The target is single-stranded DNA-binding protein from Sordariomycetes.

Target sequence: MSAALRRVIATPRLAARSFSTTSPRGVARITIVGNLADTPELQATSTGHEVLKYAIASNSGPRDNRHTSWFRVSSFEPQGPRRDYLQSLPKGSLVYVEGDATMNTYQDAEGKTRSSLSIIQRNVEVLRRPGNPSGE

Starting minibinder: MSFLPLLDEKEGKLYLIVNVDGKKKIYEYPISSKKDLKEKMEEFFKKSREEIIKFLRKNKGDNDFGLTEEEEKKVFELFRKSLKEFLQ

In silico complex, binder last:
């Protein structure tokens, strides 16, 4: 189990607690700037729909004591040129992502209850590809 | 880094929470109404952007993403549009 993912957001309870009491779902907006951990991967859901999955890496701590935090993002971008473009992005691409954040509970491999941040993409913009100026 | 805009209508405040690699800064901005904020968004965002840049510079080190000036402008322009949408 990846313990780094459960540590990726500094205020997950704040993000899951809307300050507005009018939101019955507890959805919060989040904006992230960071690097793709790997090329986005297309996956099928349990209901047969397609979801594009990716993670945004965030390094923390001094240069000599690196800790990587991951923000897992799900994109329901429909089949088409934009999804093809996202699937072409190499590891290390610098991206700006905004999405709806939720906190989910799960059990790790040891059976302990854990929380994780889930982000549903609303928008993604490529700022820079590895070794090149911004790719679009 | 991450930005989390939260509107507290009961207290009349907009909170902008900036998190850079585990370092968090909370900015509070009084508002008279959601409409008032939208009408003054450009001036309001310019002020908050300046404060966020000061926070990034104060905590410089491993939280430097290596953004060029052009990339920085694009990030804040994208965030400005997102905040405007959030306040609708």
């Amino acid at each position: 189990m990846s313990a780094a993912l459960r540590r990726v957001i500094a205020t997950p309870r704040l993000a899951a607690r809307s300050f507005s009491t009018t939101s019955p779902r507890g959805v919060a907006r989040i904006t992230i700037v960071g690097n793709l951990a790997d090329t986005p991967e297309l996956q099928a859901t349990s209901t047969g729909h397609e979801v594009l999955k990716y993670a945004i890496a965030s390094n923390s701590g001094p240069r000599d004591n690196r800790h990587t935090s991951w923000f897992r993002v799900s994109s329901f971008e429909p089949q088409g040129p934009r999804r093809d473009y996202l699937q072409s992005l190499p590891k290390g691409s610098l991206v700006y992502v905004e999405g709806d954040a939720t906190m989910n509970t799960y059990q790790d491999a040891e059976g302990k209850t854990r929380s994780s941040l889930s982000i549903i993409q609303r928008n993604v913009e490529v700022l820079r590809r590895p070794g090149n100026p911004s790719g679009e | 880094m991450s930005f989390l805009p939260l509107l507290d209508e009961k207290e009349g405040k907009l909170y902008l929470i900036v998190n850079v690699d585990g370092k968090k800064k909370i900015y509070e901005y009084p508002i008279s109404s959601k409409k008032d904020l939208k009408e003054k968004m450009e001036e309001f965002f310019k002020k908050s952007r300046e404060e966020i840049i000061k926070f990034l510079r104060k905590n410089k080190g491993d939280n430097d993403f290596g953004l060029t000036e052009e990339e920085e402008k694009k990030v804040f322009e994208l965030f400005r549009k997102s905040l405007k949408e959030f306040l609708q």

Every structure and binding outcome here was computed rather than measured.

The first variant combined Asp8Glu, Asp21Ala and Lys24Arg. Binder Asp8 had grazed target Phe19, Asp21 had brushed target Asn59 and Ser60, and Lys24 had no lasting partner. It was predicted to fall far short of the incumbent, the best design so far. No reliable pose emerged, which such faint contacts do not explain.

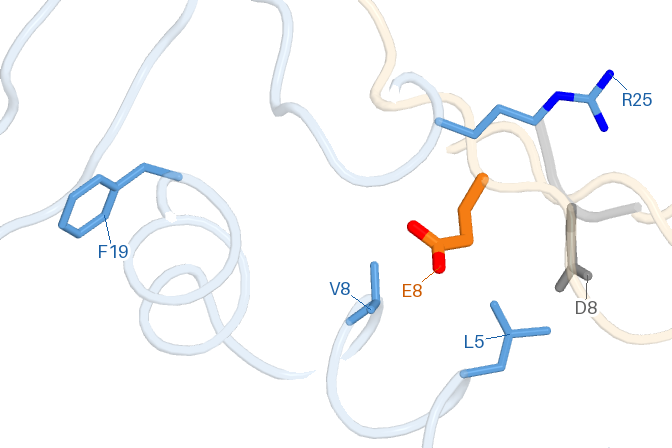
Asp8Glu with target Leu5, Val8, Phe19 and Arg25; old side chains are gray, new ones orange and target residues blue. Only one of the repeated predictions is pictured each time, with dashes for its possible hydrogen bonds; the description keeps to bonds found in a majority of the models.

Next came Met1Ile, Leu6Met and Leu67Ala. In the binder's first strand, Met1 had packed against target Val33 and paired backbones with it; both leucines made only glancing contact. With these swaps, predicted binding was far worse, and the placement was uncertain. Branched isoleucine may have disturbed the pairing.

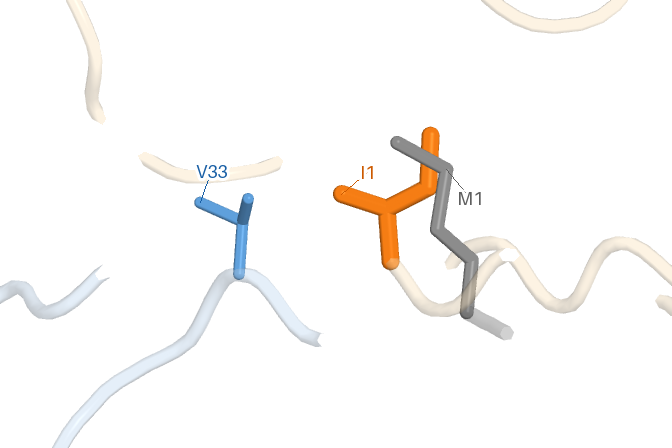
Met1Ile with target Val33.

Leu7Phe, Ile17Asp and Phe79Gln followed. Leu7 and Ile17 had touched little or nothing, but Phe79, in the second helix, lay against target Thr31. This variant was expected to bind far worse and found no dependable pose. Replacing two hydrophobic residues with polar ones may have hurt both fold and interface.

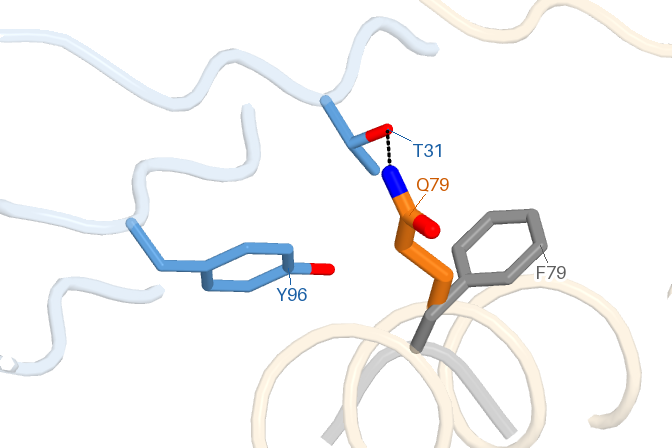
Phe79Gln with target Thr31 and Tyr96.

Ser2Thr was paired with Glu77Ser. Ser2 had skimmed target Thr31 and Ile32, while Glu77 had no regular contact. The prediction was improved binding, and this became the incumbent. Thr2 nestled against target Ile30, Ile32 and Phe71, Ser77 stayed uninvolved, and binder Asp8 and Glu11 gained salt bridges to target Arg17. Threonine's extra methyl and liking for strands plausibly helped, though neither swap was tested alone.

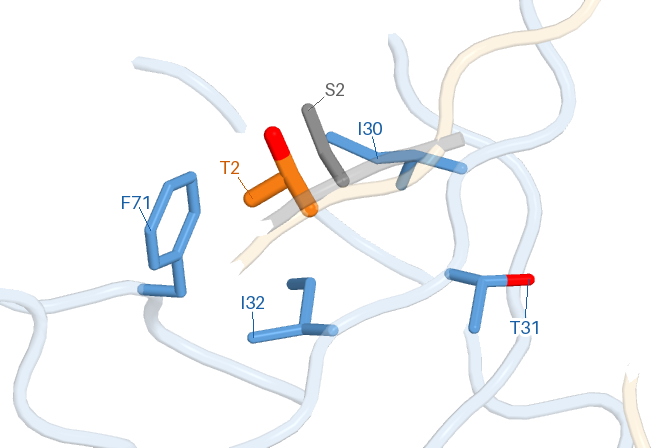
Ser2Thr with target Ile30, Thr31, Ile32 and Phe71.

Asn19Gln and Glu71Arg changed a strand residue that grazed target Val8 and a helix residue salt-bridged to target Arg128. They yielded a far weaker predicted grip, with no credible pose. The reversed charge probably faced repulsion from that arginine.

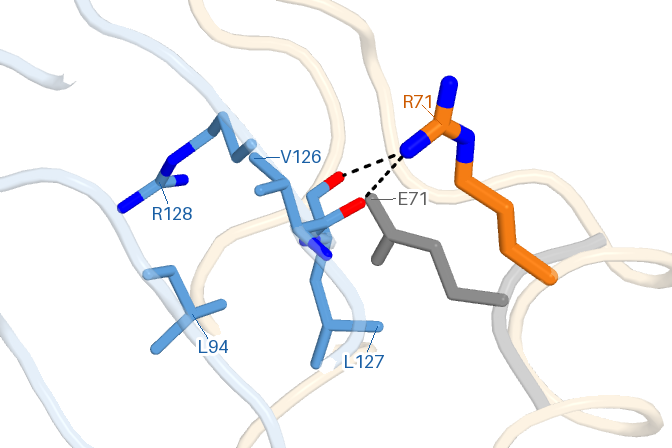
Glu71Arg with target Leu94, Val126, Leu127 and Arg128.

Another variant carried Leu7His, Phe79Met and Phe86Leu. Leu7 had no steady partner, while the phenylalanines rested on target Thr31 and Arg29, respectively. Predicted affinity was much lower. Leu86 still reached target Arg29, but Met79 packed against target Tyr96 instead of Thr31, and the bonds to target Arg17 vanished. Position 79 may need a broad ring.

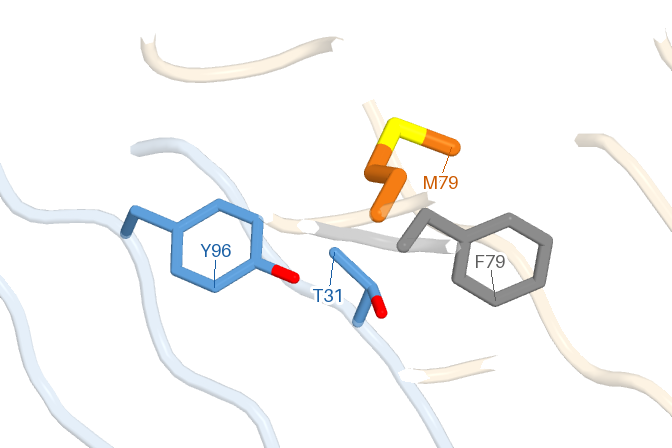
Phe79Met with target Thr31 and Tyr96.

Asp62Ser, Leu67Asn and Glu71Tyr replaced two acids, paired with target Arg63 and Arg128, and a loop leucine that grazed target Val33 and Leu94. The variant underperformed the incumbent in the prediction. The binder shifted, Ser62 only brushed target Arg128, and Asn67 and Tyr71 held nothing. Losing two salt bridges was a likely cost.

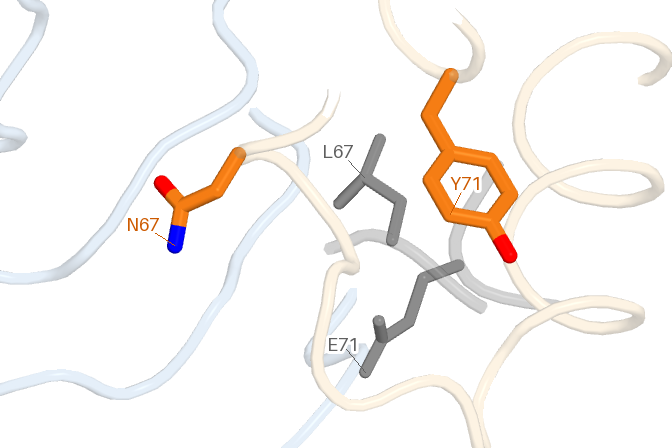
Glu71Tyr and Leu67Asn, old binder superimposed on the new pose, with no target residue near enough to draw.

Asp8Val and Ile26Arg altered the binder's strands, where Asp8 had paired with target Arg17 and Ile26 had skimmed target Thr11 and Leu14. With these in place, modelled binding was far worse. Neither new residue found a partner, and the pose moved. Losing an acid while adding a base probably suited this arginine-rich region poorly.

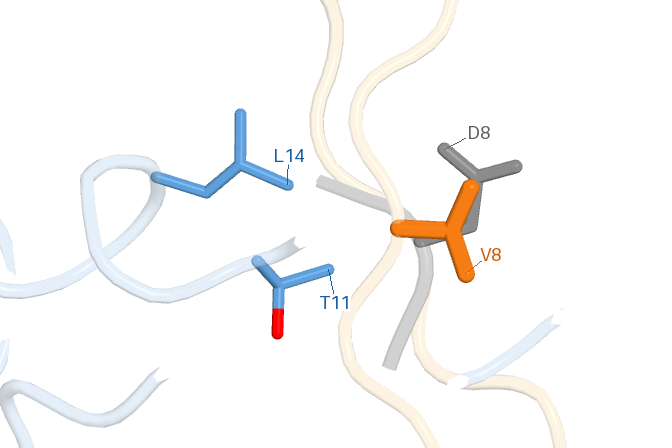
Asp8Val, old binder superimposed on the new pose, with target Thr11 and Leu14.

Asp8Ser, Leu67Met and Glu71Ser changed the acids facing target Arg17 and Arg128, plus the lightly engaged loop leucine. The variant was expected to bind much less well. In a shifted pose, Met67 settled against target Leu94, but neutral serines could not replace the salt bridges, which likely outweighed that gain.

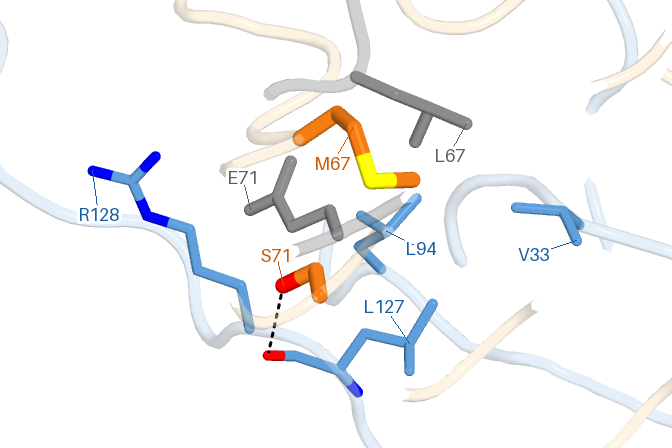
Glu71Ser and Leu67Met with target Val33, Leu94, Leu127 and Arg128.

Then came Thr2Asn, Leu6Pro and Ser77Glu. Thr2 had sat against target Ile30, Ile32 and Phe71, Leu6 had grazed target Ile9, and Ser77 was free. The computed call was sharply reduced binding, without a trustworthy pose. Asparagine suits a greasy patch poorly, and proline may have disrupted the strand.

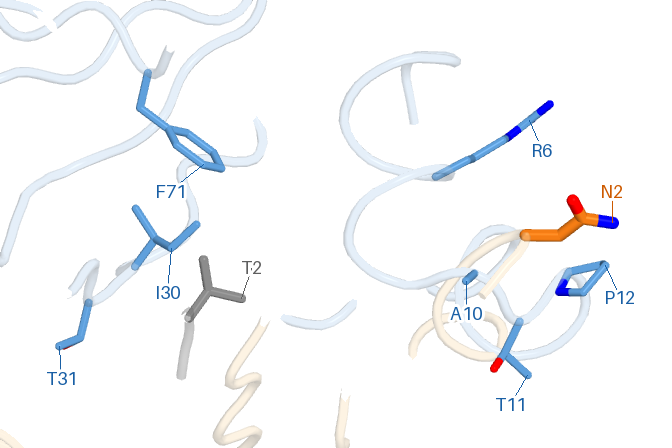
Thr2Asn, superimposed on the earlier pose, with nearby target residues including Ile30, Thr31 and Phe71.

Asp64Glu, Phe65Lys and Leu78Ile came together. Loop residue Asp64 had made only light contact, but Phe65 covered target Val33, Gly34 and Leu94, and Leu78 lay on target Tyr96 and Glu125. The result was a far looser predicted hold and no settled pose. Lysine probably fitted the hydrophobic patch badly, and isoleucine is less comfortable in a helix.

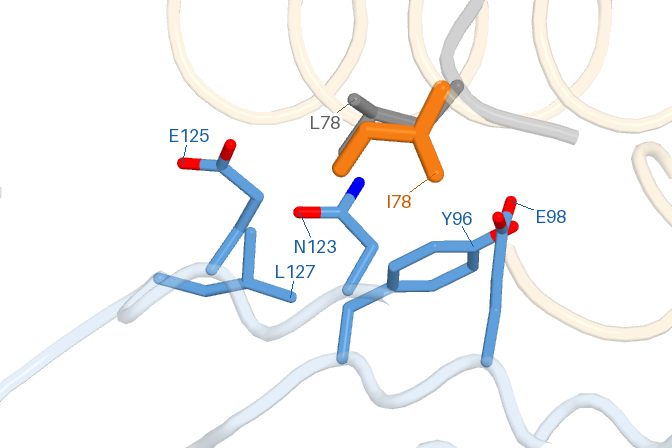
Leu78Ile with target Tyr96, Glu98, Asn123, Glu125 and Leu127.

Ile17Asn and Phe65Tyr changed a strand residue resting on target Ile9 and that same loop phenylalanine. Predicted affinity dropped steeply. The binder moved, and both positions lost contact. As with the earlier swaps at these sites, added polarity may have been the trouble, even a single hydroxyl.

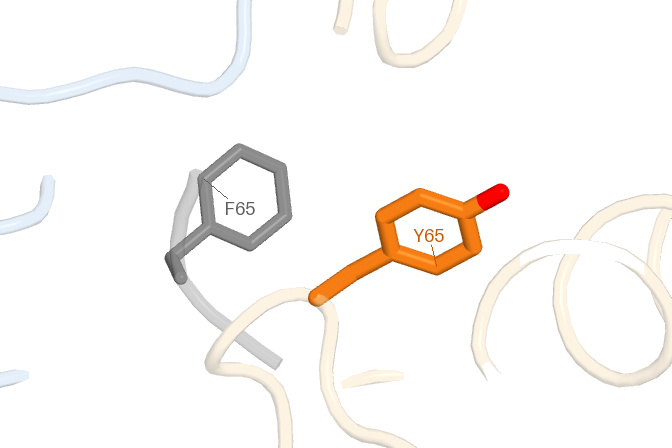
Phe65Tyr, old binder superimposed on the new pose, with no target residue near enough to draw.

Thr2Ser and Glu71Asp each trimmed one carbon, from side chains touching the target's Ile30 patch and Arg128, respectively. The variant was predicted to trail the incumbent badly. Ser2 kept only target Ile30, and although Asp71 retained its salt bridge, the pose shifted and the bonds to target Arg17 went. Reach may matter alongside charge.

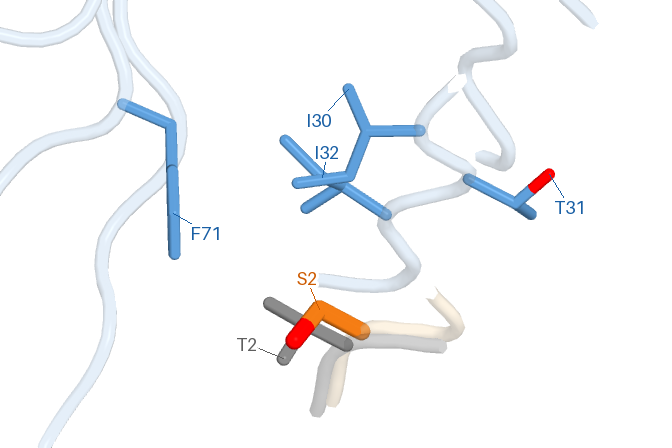
Thr2Ser with target Ile30, Thr31, Ile32 and Phe71.

Leu4Val, Pro5Glu and Asp8Ala all lay in the first strand, where the old residues had met target Ile9 and Ile30, Arg29, and Arg17, respectively. With them, computed binding was far poorer. The strand slid by two residues: Val4 took over Thr2's patch, and Glu5 paired backbones with target Thr31. Unlike proline, glutamate can donate a backbone hydrogen bond, which perhaps allowed the slip.

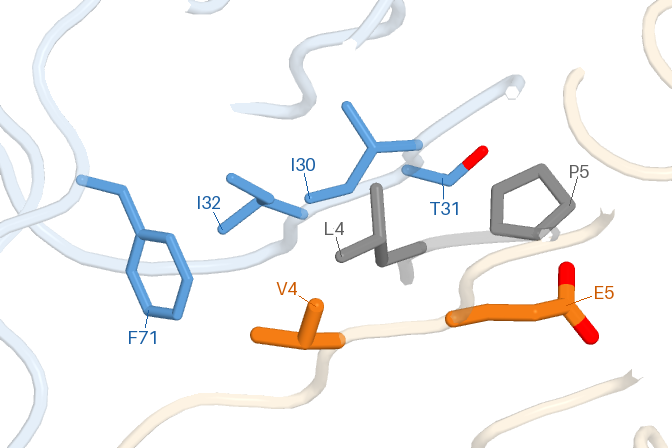
Leu4Val and Pro5Glu, old binder superimposed on the new pose, with target Ile30, Thr31, Ile32 and Phe71.

Phe3Ile, Asn19Val and Lys74Arg followed. Phe3 had packed and paired backbones with target Thr31, Asn19 had grazed target Val8, and helix residue Lys74 had leaned on target Leu127. This variant was expected to bind better and became the incumbent. Ile3 kept the backbone bond, Val19 had no steady contact, and Arg74 added a salt bridge to target Glu125 while still touching Leu127. Arginine's reach and two strand-friendly residues may all have contributed.

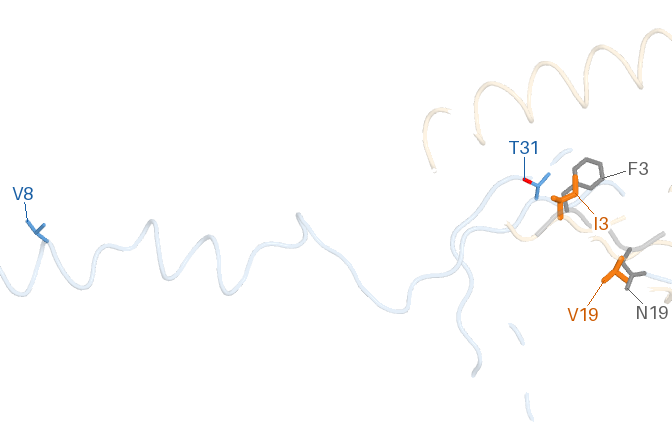
Phe3Ile and Asn19Val with target Val8 and Thr31.

Pro5Glu, Asp21Tyr and Glu71Trp replaced a proline now resting on target Arg29 and acids paired with target Arg66 and Arg128. The prediction was greatly reduced binding. In a shifted pose, Glu5 bridged to target Arg29 and Trp71 covered target Val33, Leu94 and Leu127. These gains apparently could not repay the salt bridges lost at binder positions 21, 71 and 74.

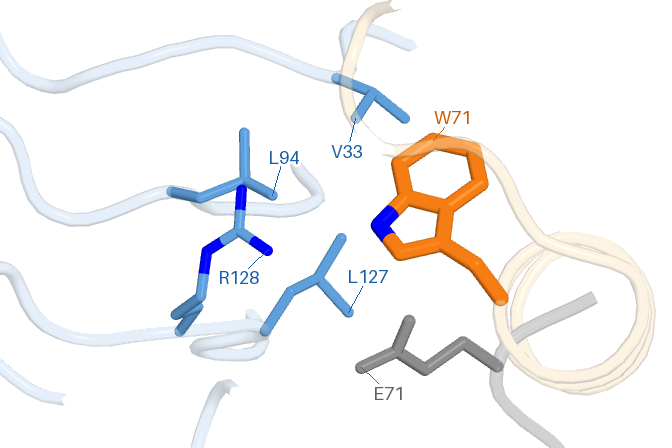
Glu71Trp with target Val33, Leu94, Leu127 and Arg128.

Asp21Ala and Arg74Glu changed the partners of target Arg66 and Glu125. They yielded a much weaker predicted grip and no reliable pose. Both salt bridges were forfeited, and the new glutamate probably repelled target Glu125.

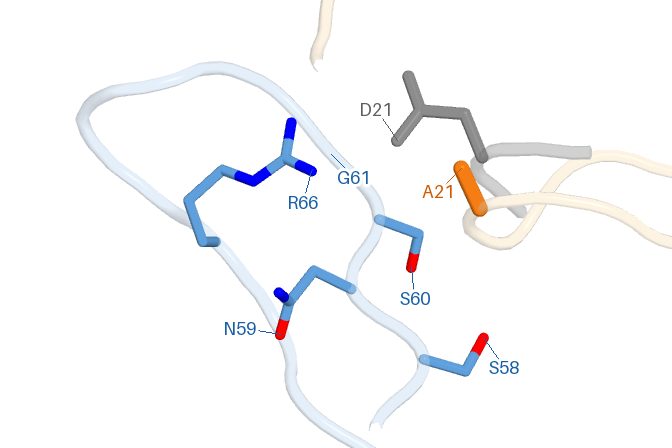
Asp21Ala, superimposed on the earlier pose, with target Ser58, Asn59, Ser60, Gly61 and Arg66.

The best design overall carried Ser2Thr, Phe3Ile, Asn19Val, Lys74Arg and Glu77Ser. It was predicted to bind better than the start, with a confidently modelled interface.

Final sequence: MTILPLLDEKEGKLYLIVVVDGKKKIYEYPISSKKDLKEKMEEFFKKSREEIIKFLRKNKGDNDFGLTEEEEKRVFSLFRKSLKEFLQ

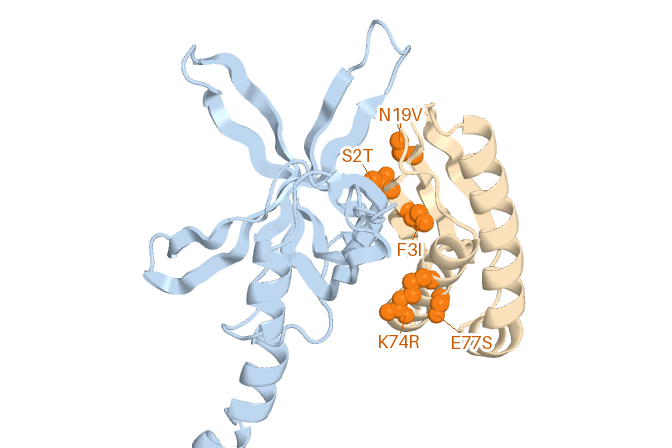
The final complex, target pale blue and binder pale orange, with changed side chains as orange spheres.

The predictions favor a binder whose first strand pairs with target Val33 and Thr31 through Met1 and Ile3, with Thr2 against target Ile30, Ile32 and Phe71, and Pro5 perhaps holding the register. They also favor hydrophobic side chains at binder Phe65, Val75, Leu78 and Phe79, covering the target surface around Thr31, Val33, Leu94, Tyr96 and Leu127.

Around that core, the preferred charges are complementary: binder Asp21, Asp62 and Glu71 for target Arg66, Arg63 and Arg128, and binder Arg74 for target Glu125. Every variant that changed Glu71 was predicted to bind worse, even with aspartate. The things to avoid appear to be removing or reversing these charges, adding polarity at binder positions 17, 65 or 79, and letting the first strand slip. Since swaps always came in groups, each single-position preference remains an inference.